# Mutating an antibody Fv against a bacterial RNA-binding protein

The target is a bacterial RNA-binding protein, or one domain of it: MRVSEFGFVRTPLRRELVDLILRGEKTAGAALLVDYESEGEELPPVGERSVLLDYHDEPVGVIETTEVQVVRAADVDEQFARDEGEGFESVADWRVAHERFFGLSTETYREFTGDPNWRFDDDSMVVCERFKLVRTL

The starting Fv, with each chain numbered sequentially: VH: EVQLQQSGAELVRAGSSVKMSCKASGYDFTEYLMNWVKQRPGQGLEWIGYIDPESGDTKYNEKFKGKTTLTVDKSSSTAYMQLRSLTSEDSAVYFCAREYYVIKIVYLDYWGQGTTLTVSS VL: DIQMTQTTSSLSASLGDRVTISCRASQDISNRVNWYQQKPDGTVSLLIYYANNLHSGVPSRFSGSGSGTDYSLTISNLEQEDIATYFCQQYYRDPLTFGGGTKLEIK

Co-folded model of the target and the binder:
Amino acid sequence: MRVSEFGFVRTPLRRELVDLILRGEKTAGAALLVDYESEGEELPPVGERSVLLDYHDEPVGVIETTEVQVVRAADVDEQFARDEGEGFESVADWRVAHERFFGLSTETYREFTGDPNWRFDDDSMVVCERFKLVRTL
Amino acid sequence: EVQLQQSGAELVRAGSSVKMSCKASGYDFTEYLMNWVKQRPGQGLEWIGYIDPESGDTKYNEKFKGKTTLTVDKSSSTAYMQLRSLTSEDSAVYFCAREYYVIKIVYLDYWGQGTTLTVSS
Amino acid sequence: DIQMTQTTSSLSASLGDRVTISCRASQDISNRVNWYQQKPDGTVSLLIYYANNLHSGVPSRFSGSGSGTDYSLTISNLEQEDIATYFCQQYYRDPLTFGGGTKLEIK
């Protein structure tokens, strides 16, 4: 069973995101396609279960993937932004939050892609995953 | 108690490099991002960039890319900033500041005392 | 880059006064603004986050308000220790940017 990680390891952000999942308020999450490519990992198929880790890397739940779509960052829609359960009032709010979040790894992505000008932009491919909490641990 | 203790004042020649430090105590160093901020006399505050002490990942204000390198030593809970090819424009006070980051909220809650850098010709 | 403008660079007031310091963003920043205090010795502290939330340990005489592009820090009942320079700062979009500062003096 693979591990599903939200936010940064051992941070207040991860704690908040995990709490939203455990309360059933967060049922969607976004990652960059480049993250999967850089680690040589396949996208999670529908029905796959994964372990949810807390901010101390301890198992706290099991989630099941219910939908996976790969879209341009510019094409993320309002329903997905709302389903993230993070209080985004619009796609624009979603976008600026994710510019900061994904931007933290800008230098890592430049190294992986070999593109010194890489940045998260409208053409970046986003993996939009929907999931449900199966049980708490 | 959270504290960020910065290294002492530096007087260096133009064209050289300098590396200053920011030692954190009173919290888990890897749980918070570390930012660096420049303050020139008579000018406001300028954000230089931040580093994730856990991963080493960095982001720089493009104005400072190529000028600065941010690093950490997890074992000593210390963040470092190196400035290269120094000019008089680099004379300033430099702060490290801890970032609190949650949904919709990002702020710098604890600041070091600042390191004064004077670049002479 | 988002510009933060504090048009008042210095301000003089009396003990006990109410003072308001203004900050204008070059675009809508959806309340993603913080306020910092820098004491004369150079010490910097967070006062207000997310436009109007008081940071832990900050006296209740400080408050924040505003929306969109226009934000304010209000200090009621000024005290001697409020001698400082006050900076607004946006985090809506990187790079983080600060206002030019408003220096407060008490007569």
């Amino acid at each position: 069973m693979r591990v599903s990680e939200f936010g940064f390891v051992r941070t207040p952000l991860r704690r908040e995101l995990v709490d939203l999942i455990l309360r059933g308020e967060k049922t969607a999450g976004a990652a960059l396609l480049v993250d999967y490519e850089s680690e040589g990992e396949e996208l999670p198929p529908v029905g796959e279960r994964s372990v949810l880790l807390d901010y101390h890397d301890e198992p706290v739940g099991v989630i099941e993937t219910t939908e996976v779509q790969v879209v341009r960052a510019a094409d993320v829609d309002e329903q997905f932004a709302r389903d993230e359960g993070e209080g985004f009032e619009s796609v624009a709010d979603w976008r600026v939050a994710h510019e900061r979040f994904f931007g933290l790894s800008t230098e890592t992505y430049r190294e992986f892609t070999g593109d010194p000008n890489w940045r998260f932009d409208d053409d970046s491919m986003v993996v939009c995953e929907r999931f449900k909490l199966v049980r708490t641990l | 108690e959270v504290q960020l203790q910065q290294s002492g004042a530096e007087l260096v020649r133009a064209g050289s490099s300098v590396k200053m430090s920011c030692k954190a105590s009173g919290y888990d160093f890897t749980e918070y991002l570390m930012n660096w901020v420049k303050q020139r006399p008579g000018q406001g505050l300028e954000w230089i960039g931040y580093i994730d002490p856990e991963s080493g990942d960095t982001k720089y204000n493009e104005k400072f890319k190529g000028k600065t390198t941010l690093t950490v030593d997890k074992s000593s809970s210390t963040a470092y900033m190196q400035l290269r090819s120094l000019t008089s424009e680099d004379s300033a006070v430099y702060f490290c500041a801890r970032e609190y980051y949650v949904i919709k909220i990002v702020y710098l809650d604890y600041w070091g005392q600042g390191t004064t850098l004077t670049v002479s010709s | 880059d988002i510009q933060m403008t504090q048009t008042t660079s210095s301000l003089s007031a009396s003990l006990g006064d109410r003072v308001t310091i203004s900050c204008r963003a070059s675009q809508d920043i959806s309340n993603r603004v913080n306020w910092y205090q820098q004491k004369p010795d150079g010490t910097v502290s967070l006062l207000i986050y997310y436009a109007n939330n008081l940071h832990s340990g900050v006296p209740s005489r400080f408050s924040g308000s505003g929306s969109g592009t226009d934000y304010s820090l209000t200090i009621s009942n000024l005290e001697q220790e409020d001698i400082a320079t006050y900076f607004c700062q946006q985090y809506y979009r990187d790079p983080l940017t600060f206002g030019g500062g408003t220096k407060l003096e008490i007569k």

All structures and binding effects described here are computed, not measured.

## VH Y50W/Y101R

What happens when two tyrosines become tryptophan and arginine?

Prediction: Y50W/Y101R ranks far worse, and the model cannot place it reliably. In the parent sequence, VH Tyr50 lies against target Arg100 and Leu104, while VH Tyr101 meets target Phe8, Leu13 and Arg100. Either mutation could disrupt this packing, and this variant cannot separate them.

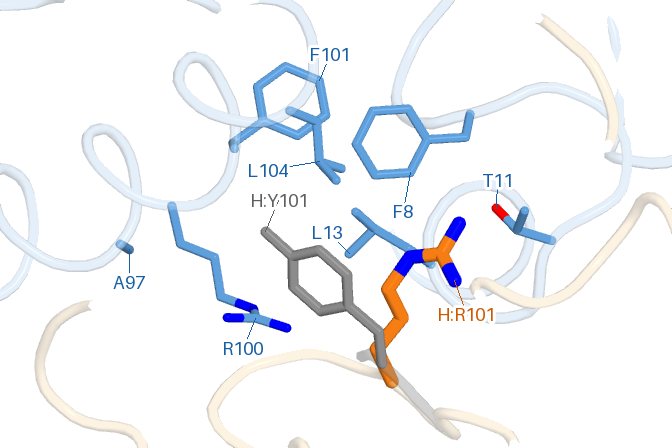
VH Y101R overlaid on the parent pose near target Phe8, Leu13 and Arg100, with the old side chain gray, the new one orange and the target blue. In every panel, a dashed line is a polar contact in that particular model; the description keeps to bonds found in a majority of the models.

## VH D57S/I103E

How does the Fv fare with one acid removed from CDR-H2 and another added to CDR-H3?

Prediction: D57S/I103E is a far poorer predicted binder, with no dependable pose. VH Asp57 originally hydrogen-bonds to target Ser105 and Thr108, and VH Ile103 rests against target Glu16, Leu17 and Glu86. Those glutamates probably repel a new one, though D57S may also contribute.

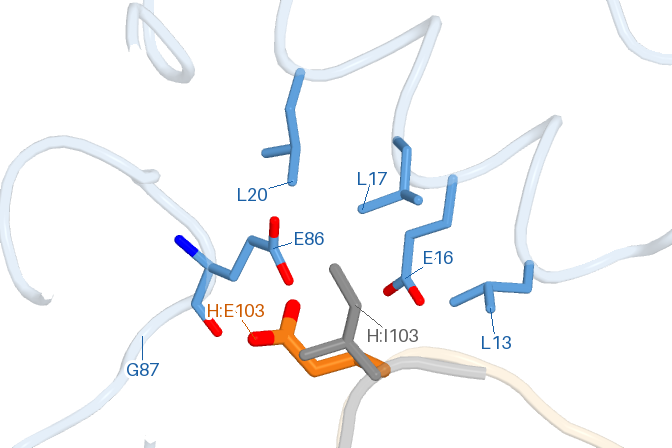
VH I103E overlaid on the parent pose near target Glu16, Leu17 and Glu86.

## VH I103P

What does proline do at position 103?

Prediction: I103P ranks about the same and is not kept. Proline, which has no backbone NH, loses the hydrogen bond to target Glu16 but retains isoleucine's packing partners and adds target Leu13. VH Val102 now touches target Glu16, while contacts with target Phe8, Gly103 and Thr108 lapse. The gains and losses may offset each other.

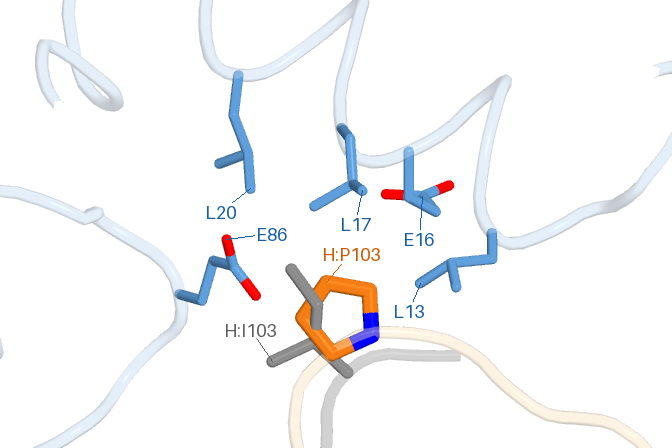
VH I103P beside target Leu13, Glu16, Leu17 and Glu86.

## VH Y101R

What is the effect of this arginine on its own?

Prediction: With Y101R, predicted affinity falls sharply and no reliable complex emerges. VH Tyr101 fits against target Phe8, Leu13 and Arg100, its backbone hydrogen-bonded to that of the leucine. Arginine removes the ring and brings positive charge toward target Arg100, which probably makes it a poor match for this partly hydrophobic site.

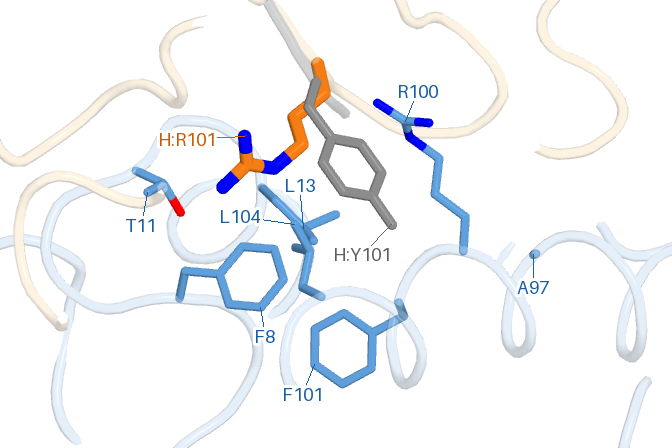
VH Y101R overlaid on the parent pose among target Phe8, Leu13, Arg100 and Phe101.

## VH T30I

Does a more hydrophobic side chain in CDR-H1 matter?

Prediction: T30I leaves predicted affinity essentially unchanged, and threonine stays. Both residues only graze target Arg10, so isoleucine seems to have little surface to bury.

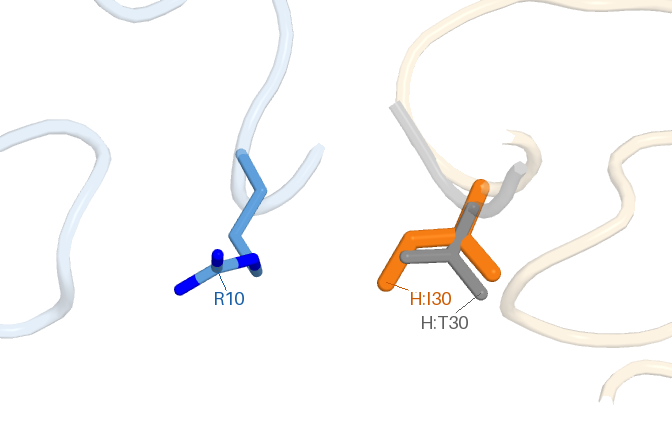
VH T30I next to target Arg10.

## VH E99Q/VL N53T

What follows from neutralizing a CDR-H3 glutamate while placing threonine in CDR-L2?

Prediction: VH E99Q/VL N53T ranks worse, and the Fv sits differently. VH Glu99 forms a salt bridge with target Arg100, whereas the glutamine only brushes target Val9 and Arg10. VL Thr53 reaches target Glu111, where asparagine has no stable partner. Losing the salt bridge is a plausible cause, but neither mutation is tested alone.

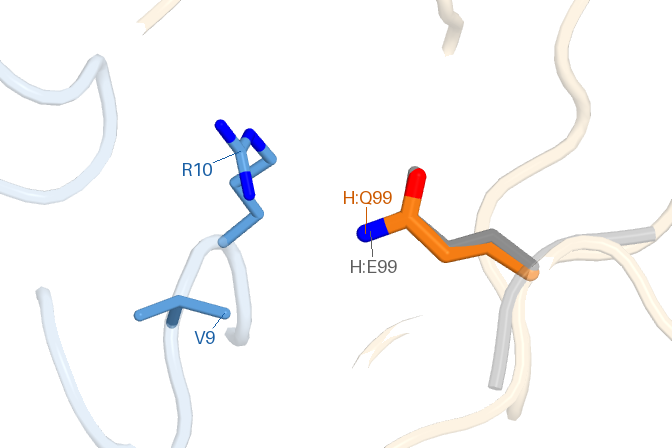
VH E99Q near target Val9 and Arg10, with the parent Fv overlaid on the new pose.

## VH V102I

What does one extra carbon do in the middle of CDR-H3?

Prediction: V102I ranks level with the parent sequence and is not adopted. Isoleucine keeps valine's contact with target Pro12 and extends to target Glu16, an addition that appears to be worth little.

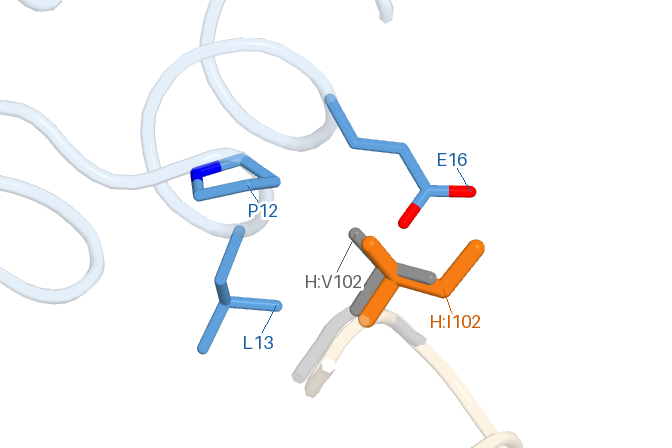
VH V102I beside target Pro12, Leu13 and Glu16.

## VH V102P/K104N

How does CDR-H3 respond to proline and asparagine together?

Prediction: V102P/K104N makes the modelled interaction much weaker and leaves the pose uncertain. In the parent sequence, VH Val102 touches target Pro12 and VH Lys104 hydrogen-bonds to the backbone of target Gly87. Proline may distort the loop, or the shorter, neutral asparagine may fail to reach this acidic stretch of the target.

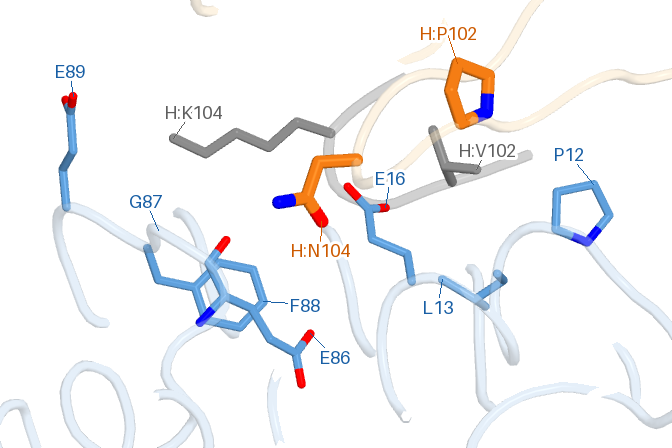
VH V102P/K104N overlaid on the parent pose near target Pro12, Glu86 and Gly87.

## VH D57N

What if this aspartate becomes its neutral amide?

Prediction: D57N ranks better and becomes the parent sequence. Hydrogen bonds to target Ser105 and Thr108 give way to one with the backbone of target Leu104. Unlike aspartate, asparagine has a side chain that can donate a hydrogen bond, and it may sit more comfortably near target Glu107. The contacts explain the gain only partly, since packing against target Phe8 and Gly103 disappears, as does the salt bridge from VH Lys65 to target Glu107.

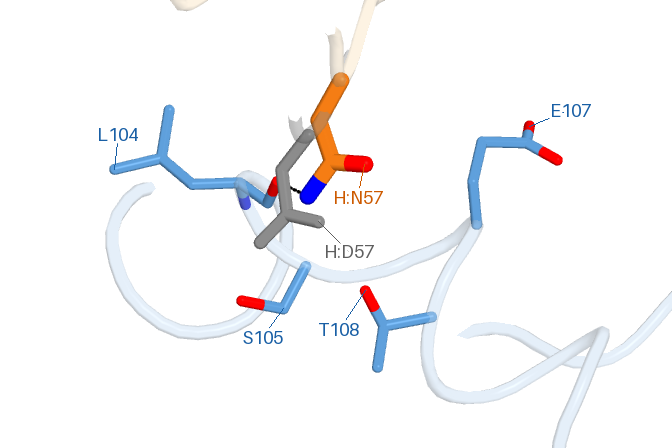
VH D57N beside target Leu104, Ser105, Glu107 and Thr108.

## VL Y92V

How does valine compare with tyrosine in CDR-L3?

Prediction: Y92V is a poorer predicted binder. Both residues touch target Val96, but the ring probably covers it more fully. VH Asn57 also loses its hydrogen bond to target Leu104, and new salt bridges from VH Lys104 and VL Arg32 to target Asp93 apparently do not compensate.

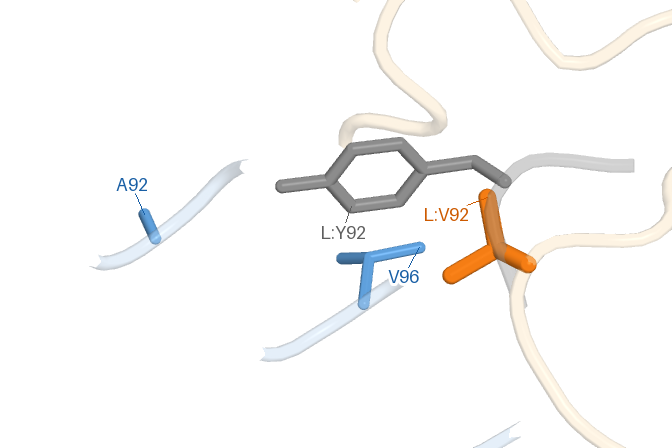
VL Y92V near target Ala92 and Val96.

## VH I103V

What comes of trimming this isoleucine by one carbon?

Prediction: Predicted affinity rises with I103V, which joins D57N in the parent sequence. Valine preserves the backbone hydrogen bond to target Glu16 and the packing with target Glu16, Leu17 and Glu86, and it adds target Phe88. VH Asn57 also gains contact with target Glu107. The smaller side chain may let the loop settle more snugly.

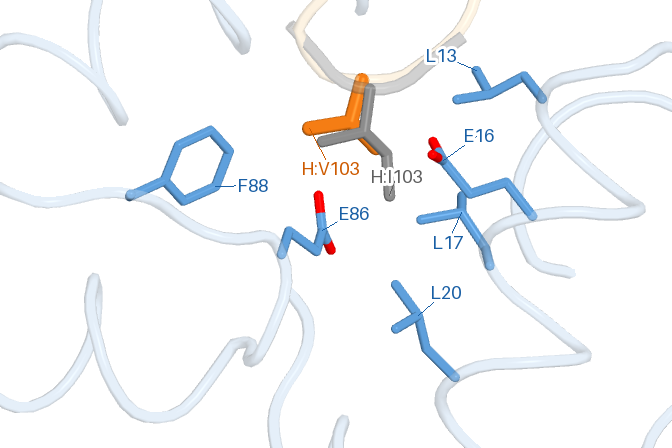
VH I103V among target Glu16, Leu17, Glu86 and Phe88.

## VH Y101F

What happens when this tyrosine keeps its ring but not its hydroxyl?

Prediction: Y101F ranks worse. Phenylalanine still meets target Leu13, Arg100 and Leu104 and adds target Phe101, so local packing does not explain the drop. Farther away, VH Asn57 leaves target Glu107 and VH Lys65 approaches the like-charged target Arg110. The hydroxyl seems to matter, perhaps by influencing how the Fv sits.

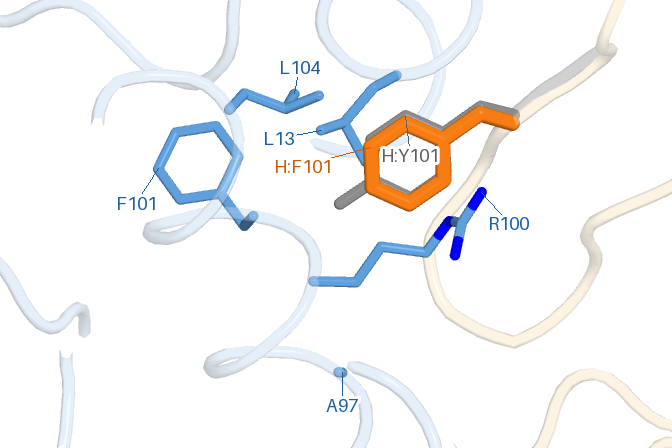
VH Y101F among target Leu13, Arg100, Phe101 and Leu104.

## VH Y100H

How does histidine fare in place of the neighboring tyrosine?

Prediction: The modelled interaction gets weaker with Y100H. Either ring lies against target Pro12, so no lost contact accounts for this. Proline often stacks well on aromatic faces, and the smaller, more polar histidine may offer a poorer one.

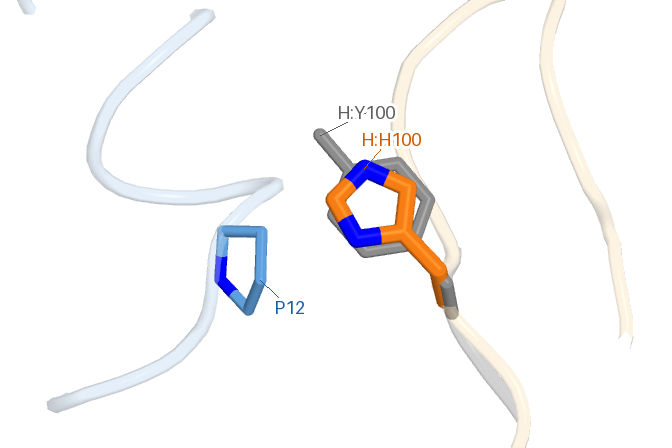
VH Y100H against target Pro12.

## VH L33F/VL R32Y

What does adding an aromatic residue to each chain do?

Prediction: VH L33F/VL R32Y is a better predicted binder, and both mutations enter the parent sequence. VH Phe33 keeps leucine's contact with target Leu104 and also reaches target Phe8. Where VL Arg32 merely skims target Asp93, tyrosine hydrogen-bonds to it and leans on target Val96. Both rings plausibly bury more hydrophobic surface, though neither can be credited alone.

Elsewhere, VH Lys65 regains its salt bridge with target Glu107, VH Glu31 shifts from target Arg10 to Tyr55, and VH Asn57 trades its hydrogen bond with target Leu104 for packing.

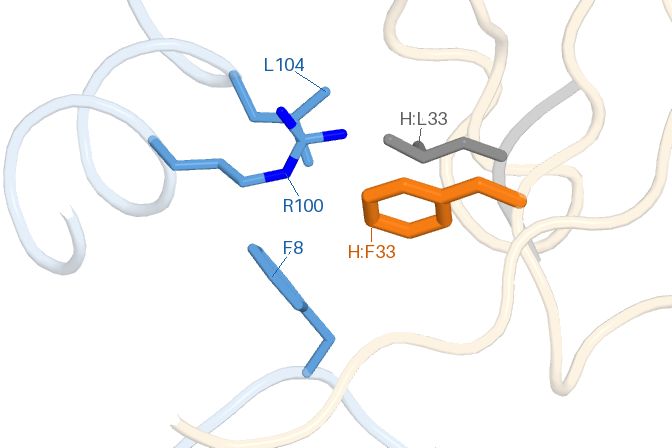
VH L33F beside target Phe8, Arg100 and Leu104.

## VH T30Q

Does a longer polar side chain at position 30 change anything?

Prediction: T30Q ranks about the same and is set aside. VH Thr30 now hydrogen-bonds to target Arg10 in the parent sequence, while glutamine simply rests against it. That bond seems to contribute little.

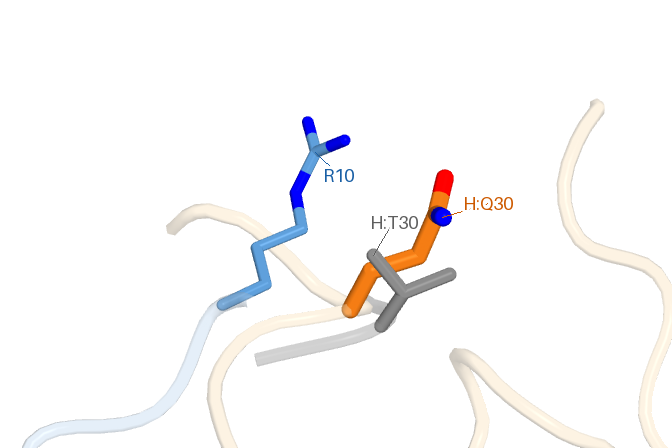
VH T30Q next to target Arg10.

## VH Y32R/E54N

What happens when CDR-H1 gains a positive charge and CDR-H2 sheds a negative one?

Prediction: Predicted affinity holds steady with Y32R/E54N, so the parent sequence stands. Arginine touches target Pro12 as tyrosine does. VH Asn54, like the glutamate, only brushes target Arg10, along with target Val9, and VH Glu31 regains contact with that arginine. These positions look tolerant, unless opposing effects cancel.

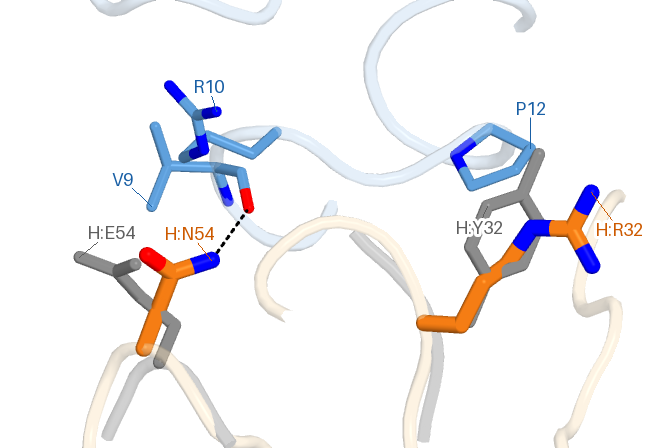
VH Y32R/E54N near target Val9, Arg10 and Pro12.

## VL R93K

How does lysine compare with arginine in CDR-L3?

Prediction: R93K is a comparable predicted binder and is not carried forward. Arginine forms a salt bridge with target Glu99, whereas lysine finds no lasting partner. The bridge appears dispensable, perhaps because water competes for it.

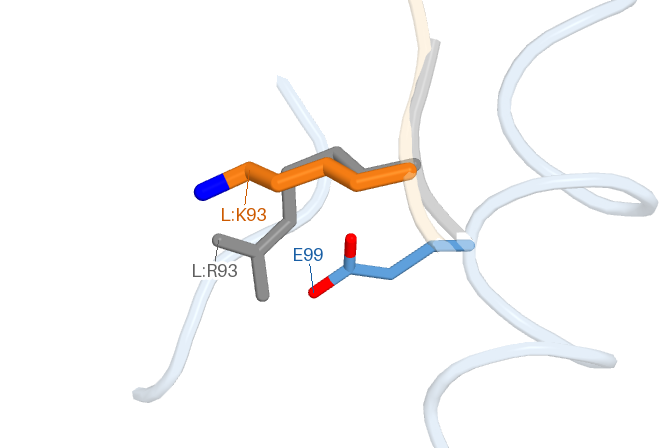
VL R93K near target Glu99.

## The resulting design

The best design carries VH L33F/D57N/I103V and VL R32Y. It ranks far better than the starting Fv, and its interface is modelled with confidence.

Its sequence: VH: EVQLQQSGAELVRAGSSVKMSCKASGYDFTEYFMNWVKQRPGQGLEWIGYIDPESGNTKYNEKFKGKTTLTVDKSSSTAYMQLRSLTSEDSAVYFCAREYYVVKIVYLDYWGQGTTLTVSS VL: DIQMTQTTSSLSASLGDRVTISCRASQDISNYVNWYQQKPDGTVSLLIYYANNLHSGVPSRFSGSGSGTDYSLTISNLEQEDIATYFCQQYYRDPLTFGGGTKLEIK

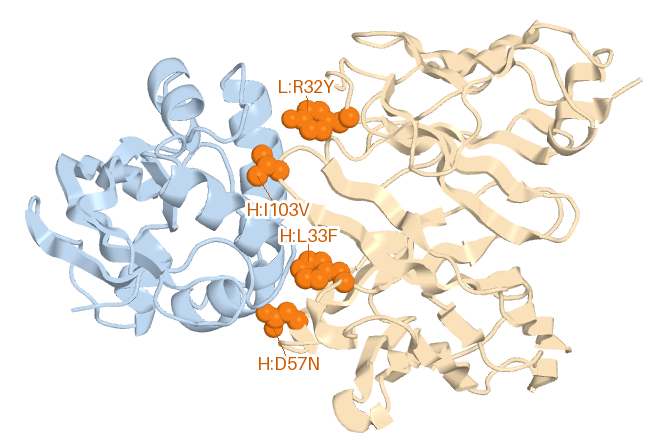
The whole final complex, with the target pale blue, the Fv pale orange and the side chains of VH L33F/D57N/I103V and VL R32Y as orange spheres.

## What this target wants from a binder

The predictions favor an interface centered on CDR-H3, with aromatic rings over the target's hydrophobic patches. Tyrosine is preferred at VH 100 against target Pro12, at VH 101 against target Phe8, Leu13 and Arg100, and at VL 92 against target Val96. VH Phe33 and VL Tyr32, favored as a pair, extend this coverage.

VH 103 does best with a compact nonpolar residue, valine, and VH 57 with neutral asparagine beside target Leu104. VH Glu99 and VL Asp94 form salt bridges with target Arg100, and VH Lys104 forms one with target Asp93. These charges look worth keeping, although no variant isolates them. VH 30 and VL 93 tolerate the mutations tried, as do VH 32 and 54 together, and VH 102 accepts isoleucine.

The predictions argue against arginine or phenylalanine at VH 101, histidine at VH 100 and valine at VL 92. On the less direct evidence of paired mutations, they also discourage an acid at VH 103, near target Glu16 and Glu86, and proline at VH 102 combined with asparagine at VH 104.